User: What is the target?

Reply: It is the molecular chaperone Tir from Achromobacter ruhlandii, or possibly one domain of it.

User: Where does this 88-residue minibinder sit on it?
Target: MTQTRMDLHRWLEEIGGEFGWSPVLTEAGDCAFQVDEGVDLLVESHPLIDKHLALTATLGAADQDMPSRMLLACLGLNATFQVDGKFSIGYRPTAKCLTLHSRFAPEAADWNAEAFVLALTHFSLVAAQIAHGLKTGEMYAFGGAASDAQVDAPVAPAAPNYA
Starting binder: MRRRRFRRSRENRLDLFFKFAKVLVRLSERRGRSKETIEAKLIELVGRYYKPVIIFKPGDGYIYREFPDEIDDNLELFREYLGIRPRR

The two are predicted to dock like this:
Amino acid sequence: MTQTRMDLHRWLEEIGGEFGWSPVLTEAGDCAFQVDEGVDLLVESHPLIDKHLALTATLGAADQDMPSRMLLACLGLNATFQVDGKFSIGYRPTAKCLTLHSRFAPEAADWNAEAFVLALTHFSLVAAQIAHGLKTGEMYAFGGAASDAQVDAPVAPAAPNYA
Amino acid sequence: MRRRRFRRSRENRLDLFFKFAKVLVRLSERRGRSKETIEAKLIELVGRYYKPVIIFKPGDGYIYREFPDEIDDNLELFREYLGIRPRR
């Protein structure tokens, strides 16, 4: 077990105590837990690079009935994650689900539980927002849900129905 | 009975945010941080109340907009939650 993994386990024990859940070490040495309804996190230590953690969140099932516009929205979100450069949306074929990915690899002075919690909080909030949008069909992501009641690109009367 | 899942995203995010804020406070208390330091970490957690939320323009993709109008409200809720009340 590497020092990075030992630090991660210590931090997750402290976090779990406050959430009322205990992260479970998988056979591969990863930690998996649920932080909210439908938001499951996996935190993995990098096998070769010290002080590197990979964060993965399950966003929701990607069944065959998912509209193509939702998948394009996910690709669009990937294109717009440039601000911090750390998030991406992926697809896990074996679980047939969409995932969010990020990395915690700070400068050495920020290798600590408090900085990890700050990073984990941001990641979890973004994941929860995207998961909600997938569930409700609102993936254009303007504070958007607030303005969604106000937006919906379409309807000026629905493009007189080309049908 | 299903409730307004559609409209509950903000409430769910606040609940999650409160959970992590409690974690951050507990971690900081265990490390002996002062209440002033704990408040500063909470402000960092929320972002500064005038810091612009990142707004991405629409294009081929969608823009994810964080919560610009909730910063002060969240800080006040956390102060109340923690018993750290602004004195005026």

Reply: Mainly its first helix lies against a largely helical target surface, where hydrophobic Phe19, Val117, Leu118 and Leu125 are bordered by acidic Glu14, Glu18, Asp36 and Glu114. All structures and effects here are computed, and none is confirmed by experiment.

User: The binder's Phe20 nestles among the target's Phe19, Leu120, Thr121 and Ser124. Is p.Phe20Met favourable or unfavourable for binding?

Reply: Unfavourable, by prediction, so Phe20 stays. The candidate cannot be placed reliably, leaving its contacts unknown. Flexible methionine may fill this hollow less well than a rigid ring.

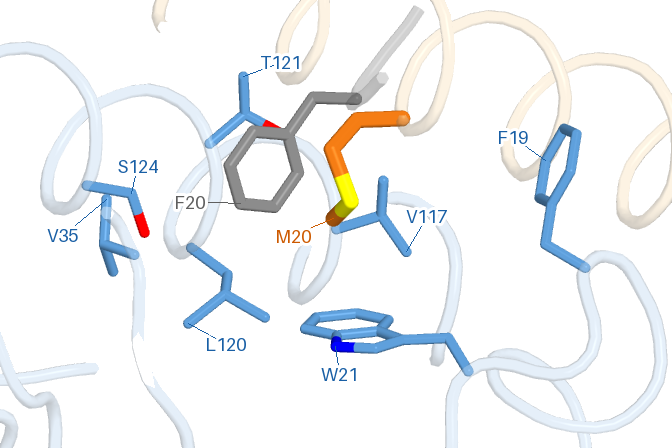
The p.Phe20Met site, with the old side chain gray, the new one orange and target residues, including Phe19, Leu120 and Thr121, blue. These views use one predicted model apiece and draw its polar contacts as dashes; the description keeps to bonds found in a majority of the models.

User: Leu27 touches the target's Glu14, Ala113 and Val117, while loop residue Tyr62 has no lasting partner. How does p.Leu27Ile with p.Tyr62Glu compare with the baseline?

Reply: It is predicted to bind about as well, and is not kept. Ile27 trades the target's Val117 for Glu114, Glu62 stays free, and the binder's Lys51 gains a salt bridge to the target's Asp84. These changes may offset one another.

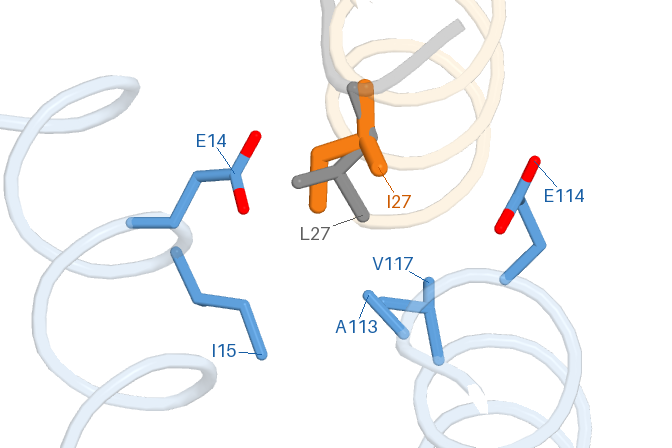
The p.Leu27Ile site beside target Glu14, Ala113, Glu114 and Val117.

User: Asn12, in the first helix, grazes the target's Asp36. Good or bad for binding: p.Asn12Arg?

Reply: Good, as modelled, and it joins the baseline. The binder resettles, with Arg12 forming salt bridges to the target's Asp36 and Glu37. Its length and positive charge probably suit this acidic patch better than short, neutral asparagine.

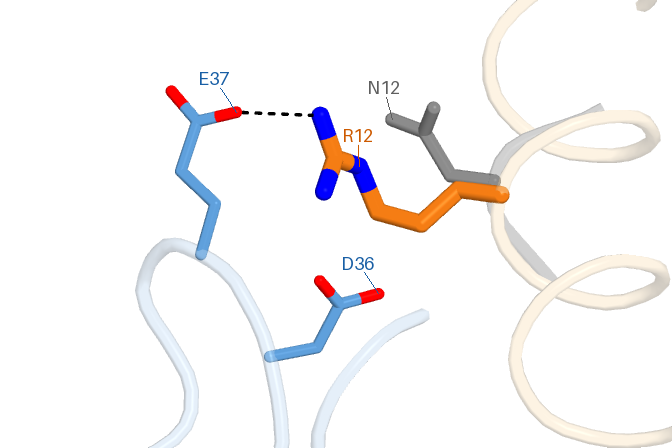
The p.Asn12Arg site with target Asp36 and Glu37.

User: Loop residue Arg33 forms a salt bridge with the target's Glu114, and Ile54 in the second helix has no stable contact. Is p.Arg33Lys with p.Ile54Arg favourable?

Reply: It is predicted to be unfavourable and is dropped. Lys33 only brushes Glu114, Arg54 finds no partner, and the binder's Arg31 loses its bridge to the target's Glu14. Weaker charge pairing could be responsible, but neither mutation is tested alone.

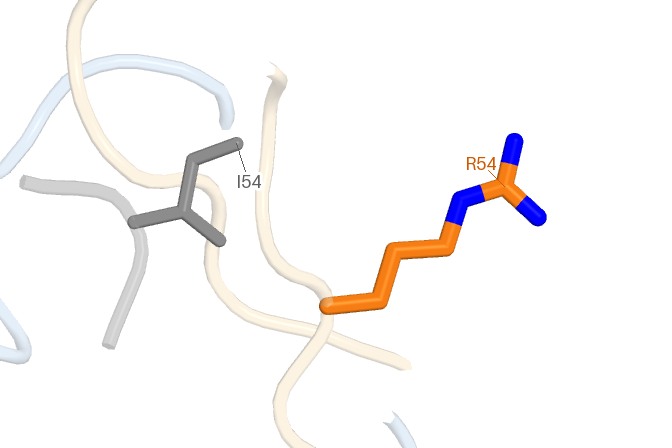
The p.Ile54Arg site, with the old binder overlaid on the new pose and no target residue close enough to draw.

User: Leu24 touches the target's Glu114 and Val117, and Arg48 in the second helix touches its Leu118 and His122. How does p.Leu24Met with p.Arg48Ile bind?

Reply: More tightly than the baseline, by prediction, so both are carried forward. Met24 keeps the old contacts and also reaches the target's Leu118, while Ile48 keeps arginine's partners. More nonpolar cover around Leu118 may help, though the credit cannot be divided.

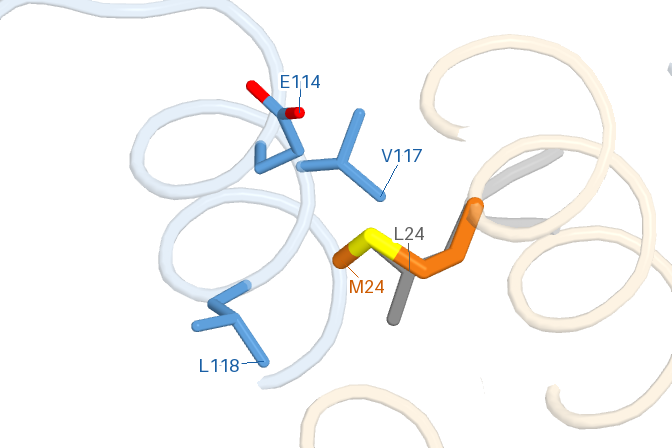
The p.Leu24Met site against target Glu114, Val117 and Leu118.

User: Lys19 lies against the target's Phe19, and Arg26 forms a salt bridge with its Glu18. Good or bad: p.Lys19Tyr with p.Arg26His?

Reply: Very bad for predicted binding, and both are discarded. Tyr19 keeps Phe19 and adds the target's Trp21, including a backbone hydrogen bond. His26 touches the target's Glu18 and Phe19, but the salt bridge is gone. Losing positive charge near Glu18 plausibly outweighs the new contacts.

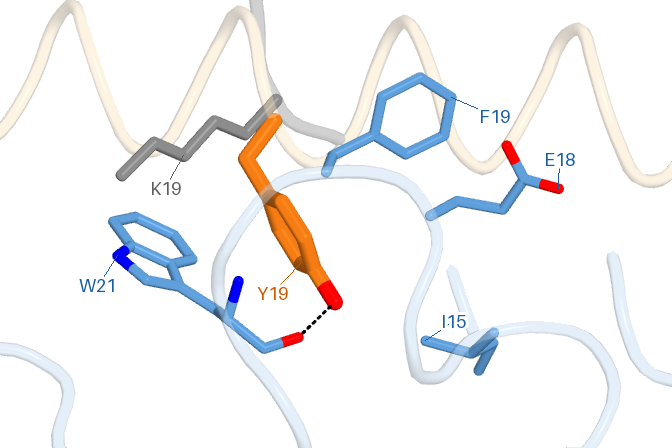
The p.Lys19Tyr site near target Glu18, Phe19 and Trp21.

User: Starting again from Lys19 on the target's Phe19, and with loop residue Lys57 against its Tyr140, is p.Lys19Leu with p.Lys57Gly favourable?

Reply: It is computed to be unfavourable, so both lysines remain. Leu19 still meets Phe19, but Gly57 loses Tyr140. As in the tyrosine candidate, the binder's Leu16 leaves the target's Ser124. Lysine may suit position 19 better, although both replacements come with another mutation.

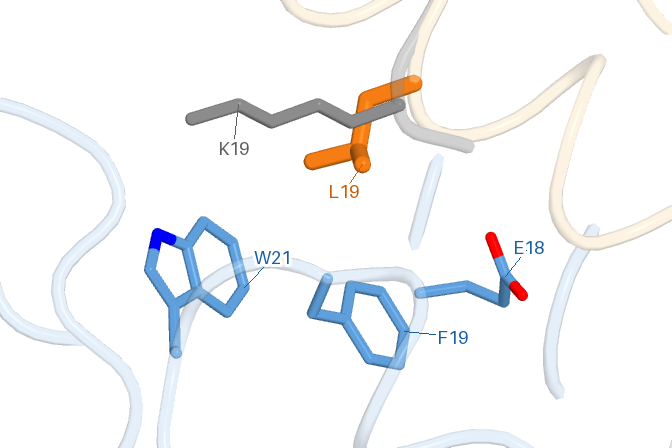
The p.Lys19Leu site near target Glu18, Phe19 and Trp21.

User: Tyr62 has no lasting target contact. How does p.Tyr62Phe compare?

Reply: Predicted binding is about the same, and the baseline stands. Phe62 only skims the target's Gly76 and Thr80, so the hydroxyl seems dispensable.

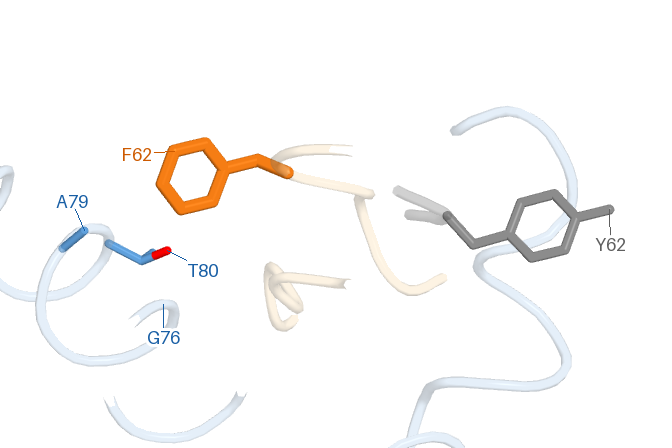
The p.Tyr62Phe site near target Gly76, Ala79 and Thr80, with the old binder overlaid on the new pose.

User: Lys51 in the second helix rests against the target's His122, while loop residue Tyr64 now lacks a partner. Good or bad: p.Lys51Arg with p.Tyr64Phe?

Reply: Neither, as modelled, and they are not kept. Arg51 adds a hydrogen bond to His122, and Phe64 stays free. A bond that competes with water may bring little net gain.

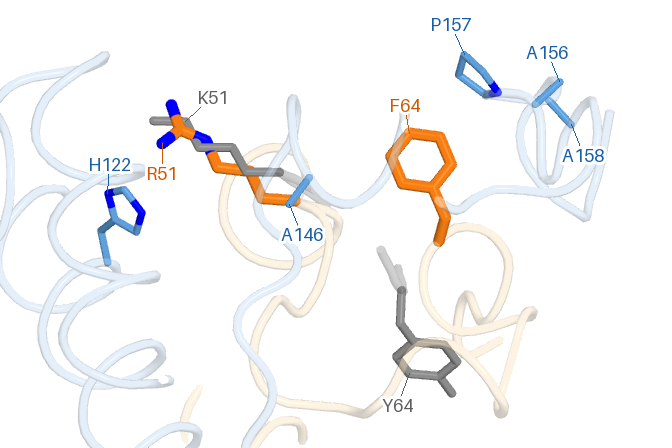
The p.Lys51Arg and p.Tyr64Phe sites, with target His122, Ala146 and Pro157 among those drawn.

User: Ile55, in the second helix, just reaches the target's Gln129 and Glu138. Is p.Ile55Thr favourable or unfavourable?

Reply: Neither; the prediction looks neutral, and Ile55 stays. Threonine loses those faint contacts, which probably contribute little.

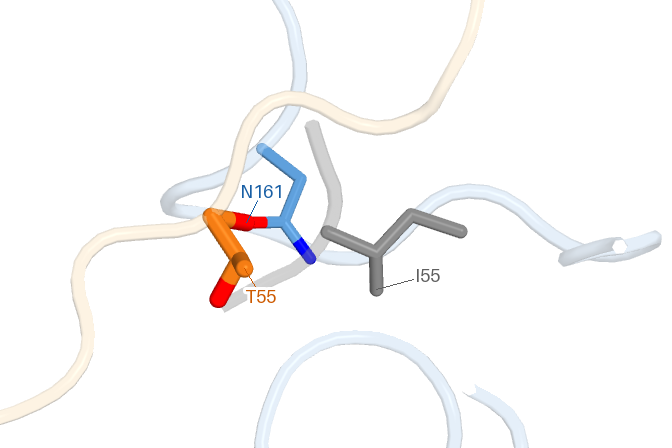
The p.Ile55Thr site near target Asn161, with the old binder overlaid on the new pose.

User: Neither Ile54 nor loop residue Ile63 holds a target contact. How does p.Ile54Ala with p.Ile63Pro bind?

Reply: Much as the baseline does, by prediction, so it is set aside. Neither new residue engages the target, which may explain the tolerance. The binder's Tyr49 and Phe56 gain the target's Leu125 and Gln129 respectively, without evident benefit.

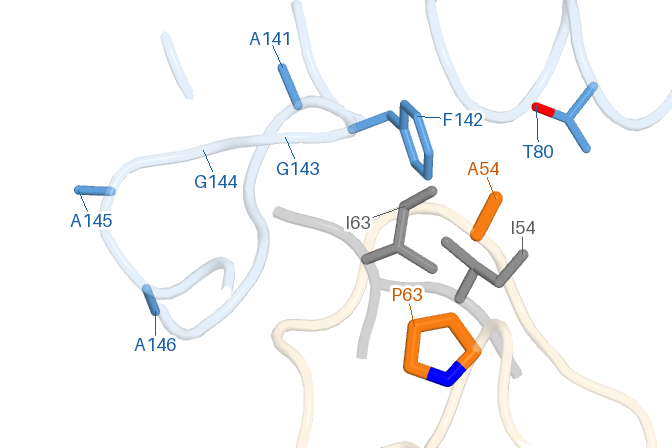
The p.Ile54Ala and p.Ile63Pro sites, with target Thr80, Ala141 and Phe142 among those drawn.

User: Ile48 touches the target's Leu118 and His122, and loop residue Gly61 has no steady partner. Good or bad: p.Ile48Val with p.Gly61Pro?

Reply: Neither good nor bad in the prediction, and the baseline is unchanged. Val48 keeps both partners and adds the target's Thr121, while Pro61 grazes its Thr80. Either branched hydrophobic side chain appears to fit position 48.

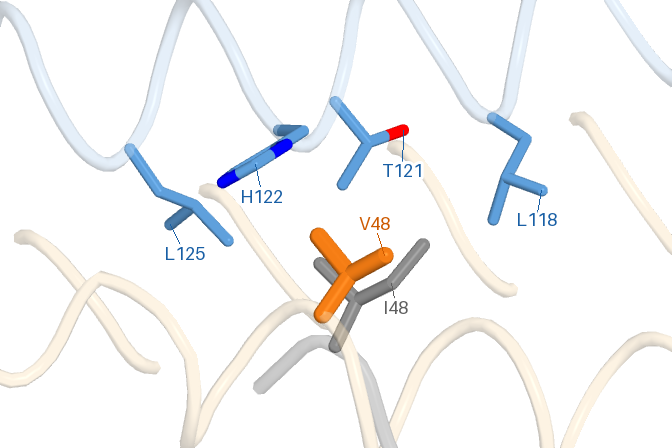
The p.Ile48Val site against target Leu118, Thr121, His122 and Leu125.

User: Leu14 sits in the first helix with no lasting target contact. Is p.Leu14Gly favourable?

Reply: It is predicted to be unfavourable, so Leu14 stays. Gly14 has no partner either, so direct contacts do not explain this. Glycine may loosen the helix, and the binder's nearby Ser9 does lose the target's His132.

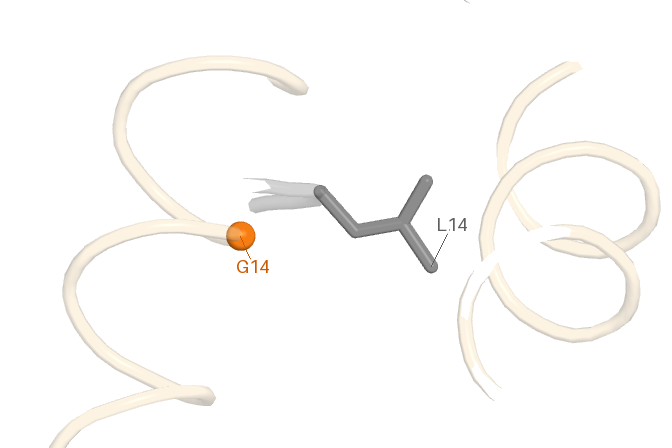
The p.Leu14Gly site, with no target residue close enough to draw.

User: Loop residue Arg65 has no stable partner on the target. How does p.Arg65Asn compare?

Reply: Its expected binding matches the baseline, and it is not adopted. Asn65 is also unengaged, so charge here seems to matter little.

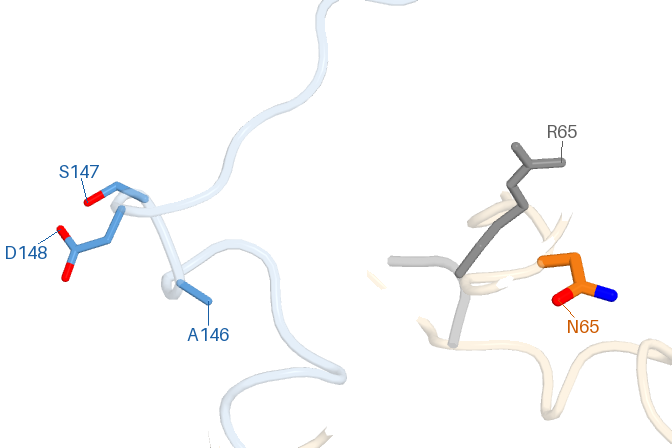
The p.Arg65Asn site near target Ala146, Ser147 and Asp148.

User: Pro52, in the second helix, makes no steady target contact. Good or bad: p.Pro52Val?

Reply: Good for predicted binding, and it enters the baseline. Val52 meets the target's Leu125. As the binder adjusts, its Phe56 gains the target's Val126 and Gln129, and its Arg13 hydrogen-bonds to Gln129. Valine supplies nonpolar surface and a backbone NH that proline lacks, possibly seating the helix better.

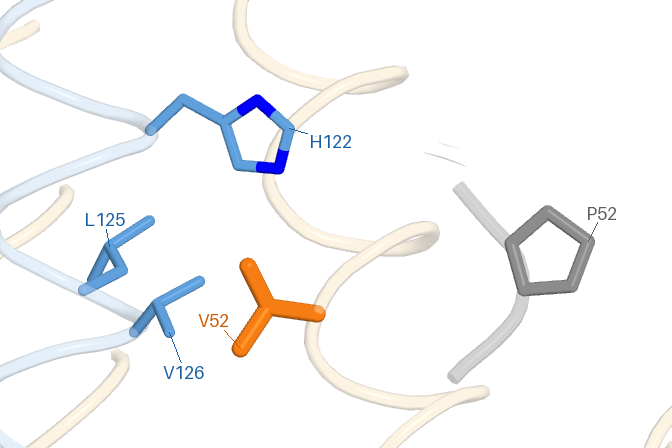
The p.Pro52Val site by target His122, Leu125 and Val126, with the old binder overlaid on the new pose.

User: Given that hydrogen bond from Arg13 to the target's Gln129, is p.Arg13Leu favourable or unfavourable?

Reply: Neither; it is predicted to be neutral, and Arg13 stays. Leu13 leans on the target's Leu125 instead, perhaps making up for the lost bond.

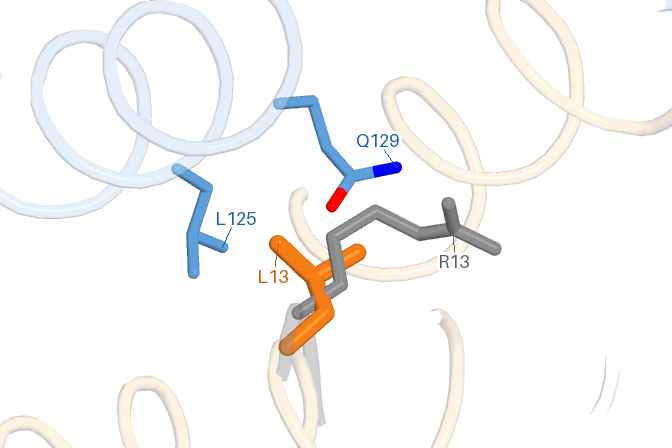
The p.Arg13Leu site with target Leu125 and Gln129.

User: Which design is best overall?

Reply: The one carrying p.Asn12Arg, p.Leu24Met, p.Arg48Ile and p.Pro52Val. It is predicted to bind far better than the start, with a confidently modelled interface.
Final binder: MRRRRFRRSRERRLDLFFKFAKVMVRLSERRGRSKETIEAKLIELVGIYYKVVIIFKPGDGYIYREFPDEIDDNLELFREYLGIRPRR

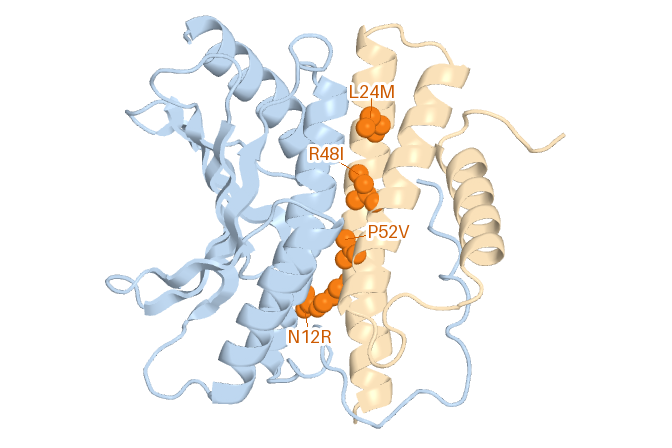
The final complex, with the target pale blue, the binder pale orange and side chains that differ from the start as orange spheres.

User: What does this target want from a binder?

Reply: The predictions favor a hydrophobic centre with a positive rim. In the binder's first helix, aromatic Phe20 and nonpolar Leu16, Val23, Met24 and Leu27 cover the target's Phe19 and its helical face from Ala113 to Leu125. The second helix extends that cover with Leu45, isoleucine or valine at 48, Val52 and Phe56, reaching from the target's Leu118 to Ile130.

At the rim, they favor binder arginines: 12 for the target's Asp36, 26 for Glu18, 30 and 31 for Glu14, and 33 for Glu114. Binder positions 13, 55, 62 and 65 tolerate the changes tried.

They argue against methionine at binder position 20, glycine at 14 and proline at 52. Replacing Lys19, Arg26, Arg33 or Lys57 also looks risky, though that evidence comes only from paired mutations.